# Swapping side chains on a minibinder for a SmpA/OmlA domain protein

The target was a lipoprotein SmpA/OmlA domain-containing protein from Acidithiobacillus ferrooxidans. Its binding site spanned a set of strands and the loops beside them.

Target sequence: MRKLIFVLSCWWAGAAGAATAPLSLFGVPLEHATRAQVEGAMDKAGLTPVQVGKKFWYDIYRVHGQLPGASQLMVGYTKNNRFAVARYVFPSFMDTGQVTKIIDMVKDKYGPPSSQTGMTGLGMVTATWREPGGMEIRVVRGWPATTTTLSLLNPSMDARMKAQIAAEKAHKLDDQARADSNAF

Starting 68-residue minibinder: DDDYEEEFEAAEVQGILKKDALRAARMFKEYLDNGGDNPIFKKNPAFLIYIIQIILNSKYPEEILKIL

This is the structural model for those sequences.
């Protein structure tokens, strides 16, 4: 009796989530996610922090078994603590077929990619999903890479974060130039 | 100075990339020491090209030269 109810519940959850589910990370919908929401989810998931907190442009976690084959998760945020990008790193040395396995995993949850370029073992492979709310998933294996990456992106926030990082670097270079000029 | 890649890659990922570059160098040295007779590279010559590309694009040339 209870096993039949469980199977029906899984069927309903799978069907409802597969076609229209928002891009999420450990249960947090990412489109409007704050740094606090994502960091809380990472802590609850049991990821090992390597560096975490507002003084960093991105948090870094070691991945153990939460996503098999991944070794690291990096999560970048805008200066205003909005989610921008989450990137998994999958080490595999010369296993150029790993990218296909990761693409298939994403297909099972989000459907076929919106675009895919390259062929396994013949240079760079890129697969991209354009998701609701302008969200994006990207799977990449470069040439000659020994890793594959899986990225979950908010492209507008990612562009904003990158612009903010560039502005911070430019400001530091100007401050250094003024300091050097004042020395003579 | 290529600061943006260093800021984005953790020391753990850099360690993985170094380990893999050295592994590629050891495989290439064994290939050379065995007179260019390697069953893996005979079966798939693209693997030899891939190893050579890993070595040539590595950020660890001094460590690779110690192996080769």

In the starting model, the binder's opening loop lay across the target's strand residues Y58, I60 and M74. Helix 1 ran toward the target's P91 and F93, while helix 3 met the target loops carrying M94 and W143 to T146.

All structures and binding changes here were computed by a predictive model, not measured. Each mutant was built on the running best, and swaps always refer to binder residues.

## D20→W + F47→I

The D20→W + F47→I mutant, set against the starting design, was predicted to be a far weaker binder. In helix 1, D20 had touched the target's F93 and hydrogen-bonded to its T146, while F47 in helix 3 had rested on the target's M94. The mutant could not be placed reliably, so neither swap could be singled out.

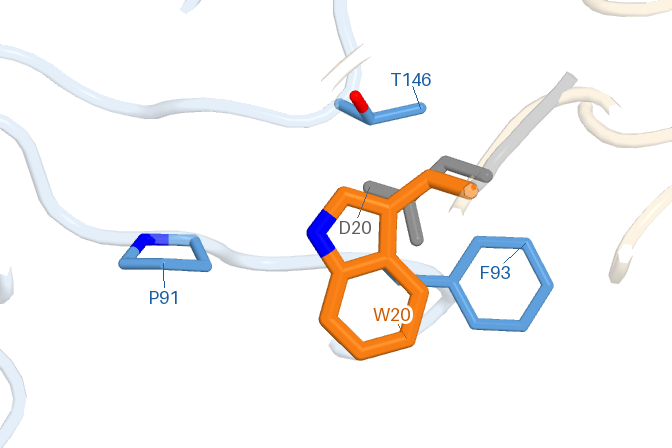
D20→W near the target's P91, F93 and T146, with the old side chain gray, the new one orange and target residues blue. Dashes in these pictures mark polar contacts in a single prediction; only those that persist from model to model count as bonds in the text.

## A10→S + A24→K

It seemed that A10→S + A24→K left predicted affinity much lower. The binder's A10, in the opening loop, had sat against the target's I60, and A24 in helix 1 against the target's F93. Both small nonpolar groups gave way to polar ones, but no trustworthy complex emerged to show which mattered.

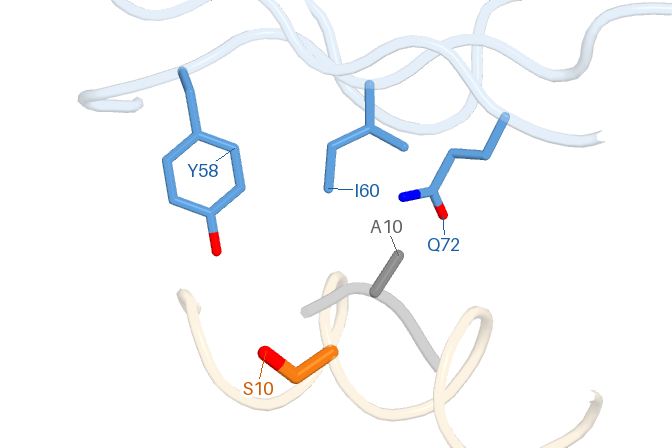
A10→S, laid onto the earlier pose, near the target's Y58, I60 and Q72.

## A10→S

Carrying A10→S alone, the design was predicted to bind more strongly, and it became the running best. Serine kept the contact with the target's I60 and added a hydrogen bond to its Q72, a plausible source of the gain. This also pointed to A24→K as the previous mutant's problem, perhaps because a long, charged lysine fitted poorly against the target's F93.

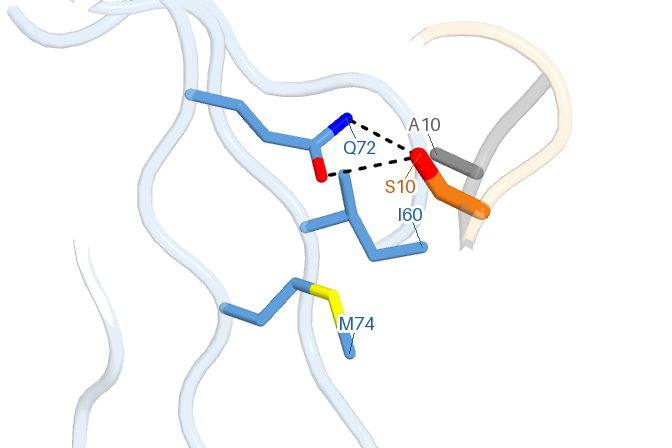
A10→S beside the target's I60, Q72 and M74.

## A46→L

With A46→L, the complex was expected to form about as readily, and the swap was not kept. Alanine in helix 3 had touched the target's L122, whereas leucine found no lasting partner. That small contact apparently contributed little.

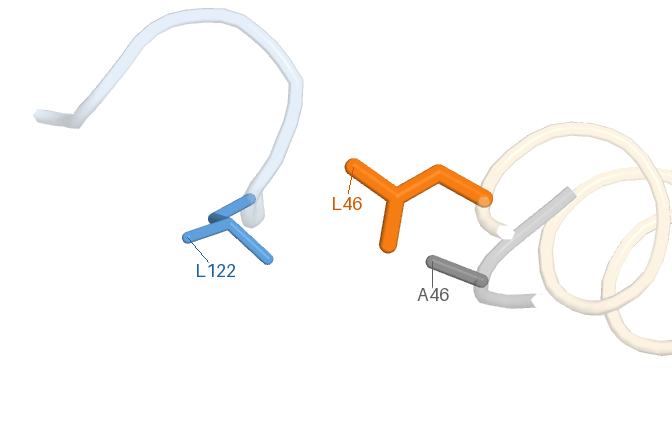
A46→L near the target's L122.

## F8→L + E9→R + D20→E

The F8→L + E9→R + D20→E mutant was predicted to bind less favorably than the running best. In the binder's loop, L8 still reached the target's Y58 and M74, but lost phenylalanine's contact with its I60 and backbone hydrogen bond to its R87. The new arginine held nothing steadily, and the longer acid at position 20 lost the hydrogen bond to the target's T146. Any of these could have contributed.

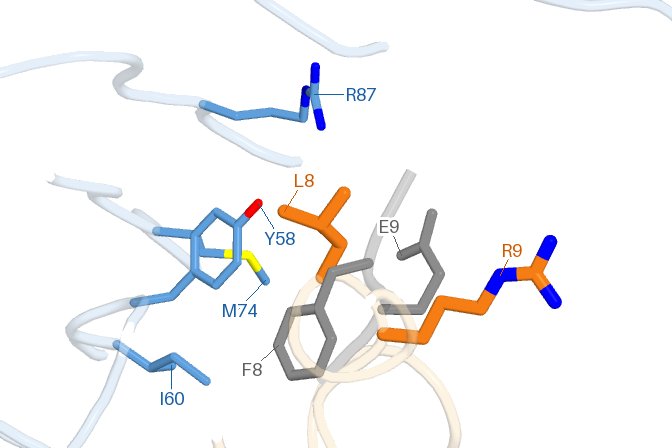
F8→L and E9→R among the target's Y58, I60, M74 and R87.

## D20→L + A24→T + F47→R

Set against the running best, D20→L + A24→T + F47→R was a far weaker binder in the prediction. Leucine could not supply aspartate's hydrogen bond to the target's T146, threonine added bulk near its F93, and arginine replaced a ring that had lain on its M94. All were plausible costs, though no dependable arrangement was found to check them against.

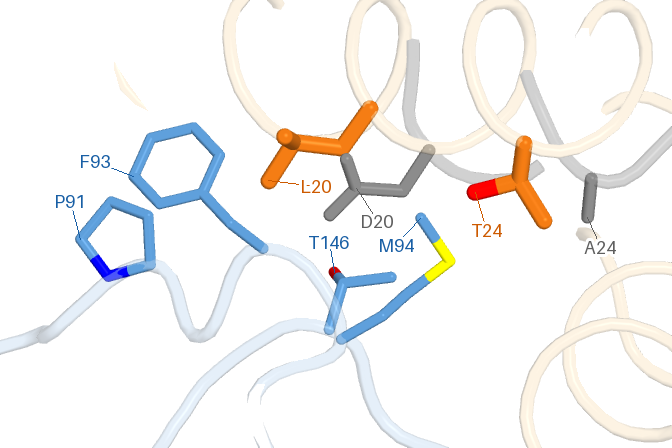
D20→L and A24→T with the target's P91, F93, M94 and T146.

## E9→L + N57→S

E9→L + N57→S appeared to leave computed affinity about where it was, and neither swap was carried forward. The loop leucine picked up the target's M74, while the shorter serine in helix 3 only grazed its P144. The binder's E7 also lost salt bridges to the target's R87 and K162, so gains and losses may have cancelled.

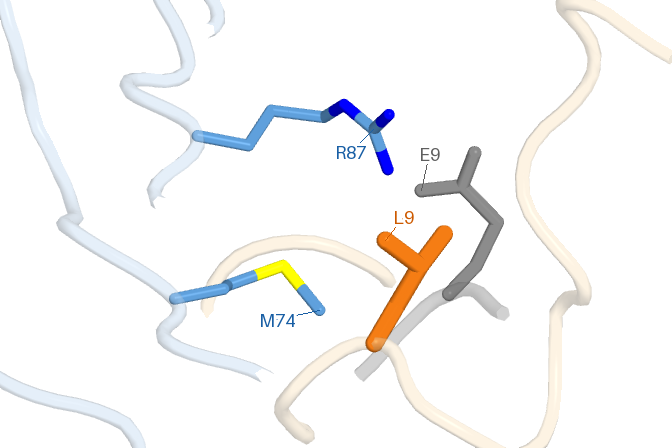
E9→L beside the target's M74 and R87.

## Y4→I + E7→I + A24→N

Carrying Y4→I + E7→I + A24→N, the binder was modelled as far weaker than the running best, and its position on the target was uncertain. In its loop, Y4 had lacked a regular partner, but E7 had paired with the target's R87 and K162. Removing that charge may have hurt, as may enlarging A24 beside the target's F93.

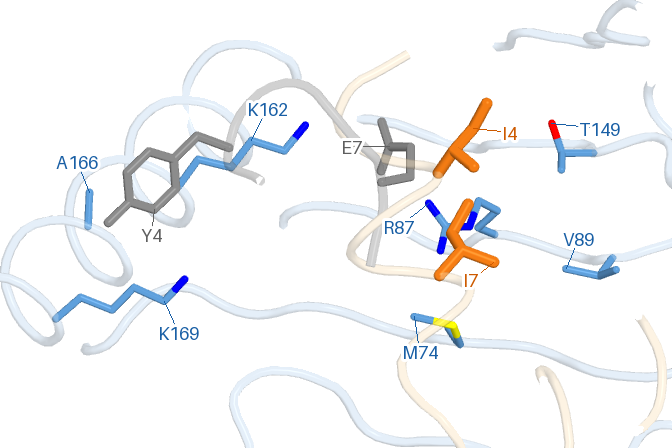
E7→I and Y4→I, laid onto the earlier pose, with target residues including R87, K162 and K169.

## D20→H

After D20→H, the complex was predicted to form about as readily, so the running best stood. Histidine preserved the contact with the target's F93 and the hydrogen bond to its T146, and also reached its P91. Position 20 evidently did not need a negative charge.

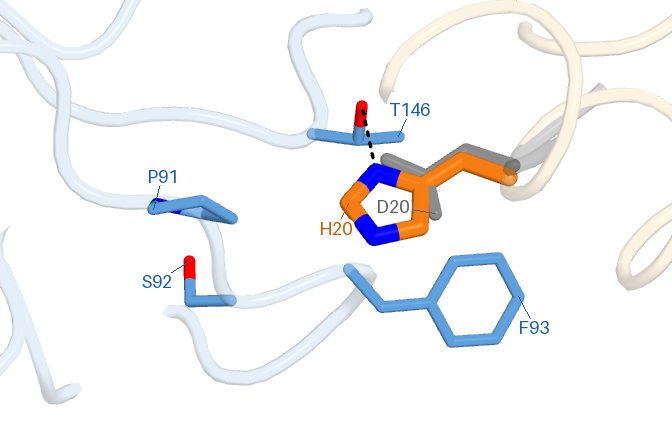
D20→H among the target's P91, S92, F93 and T146.

## E9→L + F47→Y

In the modelled complex, E9→L + F47→Y bound about as favorably as the running best and was set aside. Leucine only brushed the target's M74 this time. Tyrosine lay against the target's M94 as phenylalanine had, suggesting that either ring could serve there.

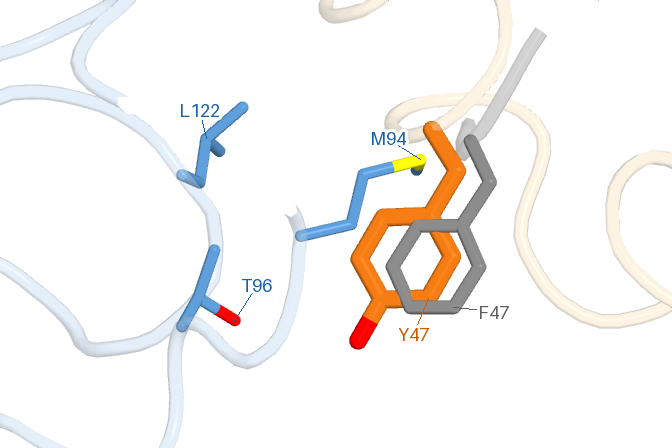
F47→Y near the target's M94, T96 and L122.

## V13→Y + I16→W

The V13→Y + I16→W mutant was predicted to be a much weaker binder than the running best. In helix 1, tyrosine kept valine's contact with the target's V89, left its Q72 and hydrogen-bonded to its T147. Tryptophan stayed on the target's P91. These contacts did not explain so large a drop, although two bulky rings may have made the helix harder to seat.

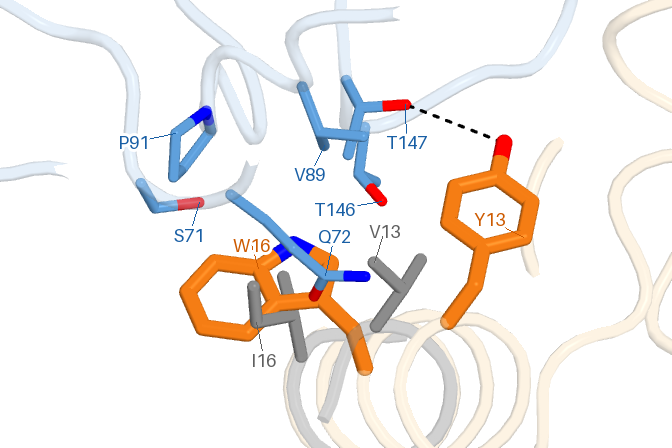
V13→Y and I16→W with target residues including Q72, V89, P91 and T147.

## Y4→M + Q53→L

It seemed that Y4→M + Q53→L left predicted affinity essentially unchanged, and the pair was dropped. Methionine skimmed the target's Q51, while leucine in helix 3 kept glutamine's contact with the target's P144 and added its W143. The binder shifted and its E7 lost both salt bridges, possibly offsetting the extra nonpolar contact.

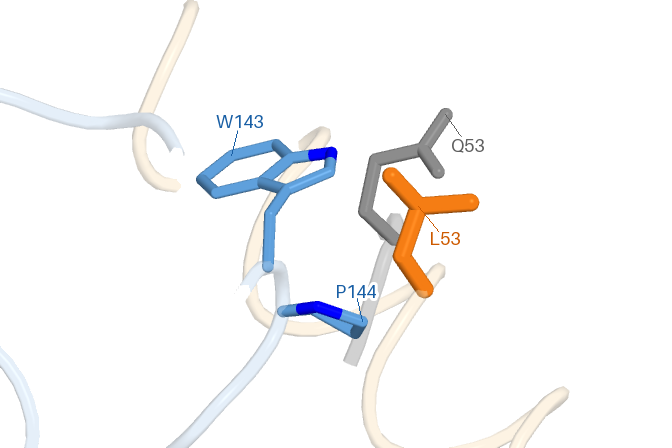
Q53→L beside the target's W143 and P144.

## Y4→Q + E7→L + D20→N

Carrying Y4→Q + E7→L + D20→N, the design was expected to bind more weakly than the running best. Glutamine made only glancing contact with the target's K162, and leucine gave up the salt bridges to its R87 and K162. Asparagine still hydrogen-bonded to the target's T146. The binder also moved, separating its V13 from the target's V89, so the cost could not be assigned to one swap.

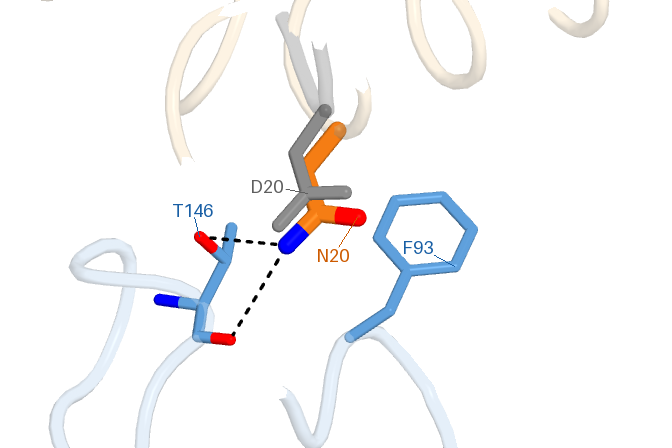
D20→N beside the target's F93 and T146.

## F47→Y + Q53→G

With F47→Y + Q53→G, the complex was predicted to form more readily, and both swaps joined A10→S in the running best. Tyrosine stayed on the target's M94, while glycine only lightly touched its W143 and P144. Nearby, the binder's I49, I51 and I54 gained contacts with the target's W143, F93 and P144, respectively. Removing the glutamine side chain may have let helix 3 settle closer, but Q53→G was never tested alone.

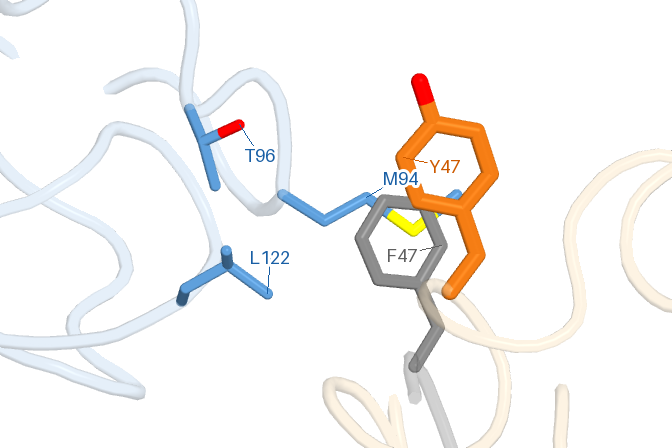
F47→Y with the target's M94, T96 and L122.

## D20→T

The D20→T mutant was predicted to bind about as favorably as the new running best and was not adopted. Threonine touched the target's M94 and T146, giving up aspartate's hydrogen bond and its contact with the target's F93. As the binder shifted, its I16 reached F93 but its F8 left the target's Y58 and M74, apparently an even trade.

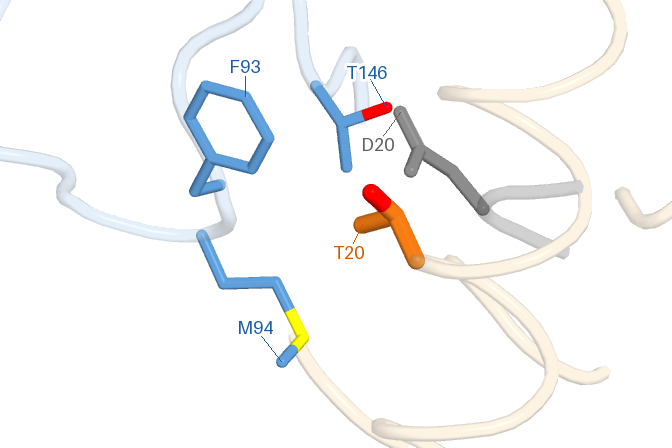
D20→T among the target's F93, M94 and T146.

## E9→L + G15→A + D20→T

The E9→L + G15→A + D20→T mutant was a stronger predicted binder and took over as the running best. Position 9 exchanged a salt bridge to the target's R87 for nonpolar contact with its V89, and threonine met the target's F93, M94 and T146 together. The binder shifted, and the backbone of its F8 and S10 hydrogen-bonded to the target's Q72.

The binder's A15 had no consistent target partner, though alanine generally steadies a helix better than glycine. Since D20→T alone had been neutral, the gain seemed to need at least one of the other swaps.

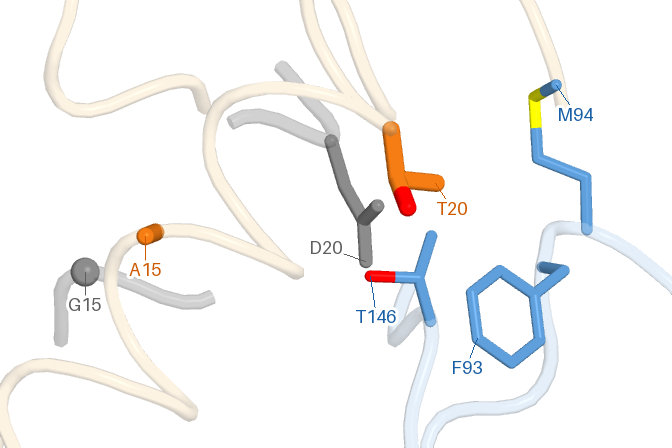
D20→T and G15→A with the target's F93, M94 and T146.

## I16→N + L17→S

I16→N + L17→S appeared to leave computed affinity far lower. In helix 1, I16 had covered the target's P91 and F93, and L17 had leaned on the target's T147. Neither polar replacement held a contact, and the displaced binder lost its backbone hydrogen bonds to the target's Q72. The nonpolar pair had probably anchored the helix.

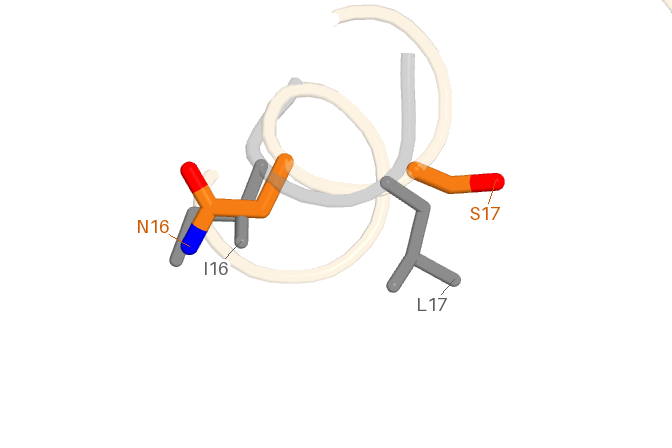
I16→N and L17→S, with the old binder laid onto the new pose.

## L9→E + R23→H + I54→K

Carrying L9→E + R23→H + I54→K, the binder was predicted to be far weaker, with no convincing placement on the target. Its L9 had touched the target's V89, R23 in helix 1 the target's M94, and I54 in helix 3 the target's M94 and T146. Burying a lysine there could have been costly, but the three swaps were not separated.

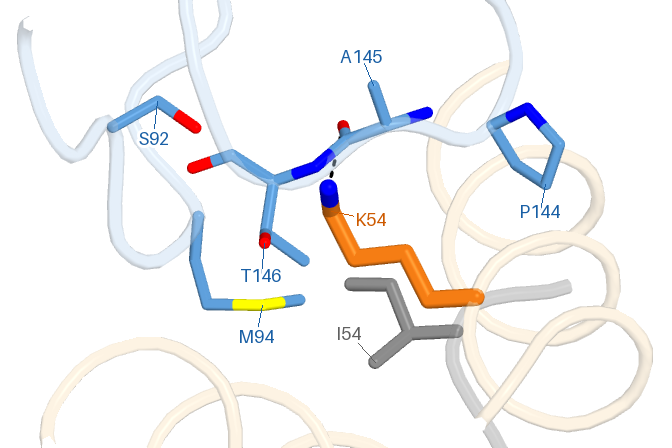
I54→K among the target's S92, M94, P144, A145 and T146.

## What the target wanted from a binder

The best design overall carried E9→L + A10→S + G15→A + D20→T + F47→Y + Q53→G. It was predicted to bind far better than the start, with a confidently modelled interface.

Final sequence: DDDYEEEFLSAEVQAILKKTALRAARMFKEYLDNGGDNPIFKKNPAYLIYIIGIILNSKYPEEILKIL

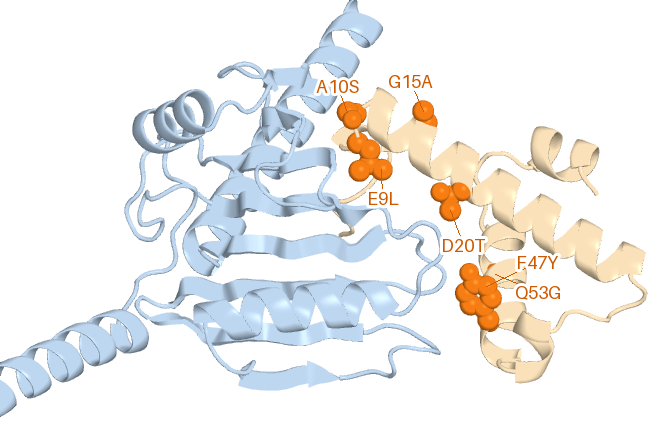
The whole final complex, with the target pale blue, the binder pale orange and side chains that differ from the start as orange spheres.

Along the strands, the predictions favored nonpolar contacts supported by hydrogen bonds. The binder's F8 lay on the target's Y58 and M74, and its L9 on the target's V89. A small hydroxyl side chain at position 10, bonding to the target's Q72, was the only gain traced to a single swap. The binder's E12 paired with the target's R62 but was never varied.

Toward the target's loops, the predictions favored nonpolar I16, L17 and I54 on the binder, and an aromatic ring at position 47 against the target's M94. Position 20 accepted aspartate, histidine or threonine, and glycine at 53 did well alongside Y47. The binder's Y50, also never varied, bridged the target loops bearing M94 and W143.

The predictions disfavored enlarging the binder's A24, most clearly to lysine. They also went against mutants with bulky rings at both 13 and 16, polar residues at both 16 and 17, or a positive charge at 47 or 54, although each of those warnings came from swaps made in combination.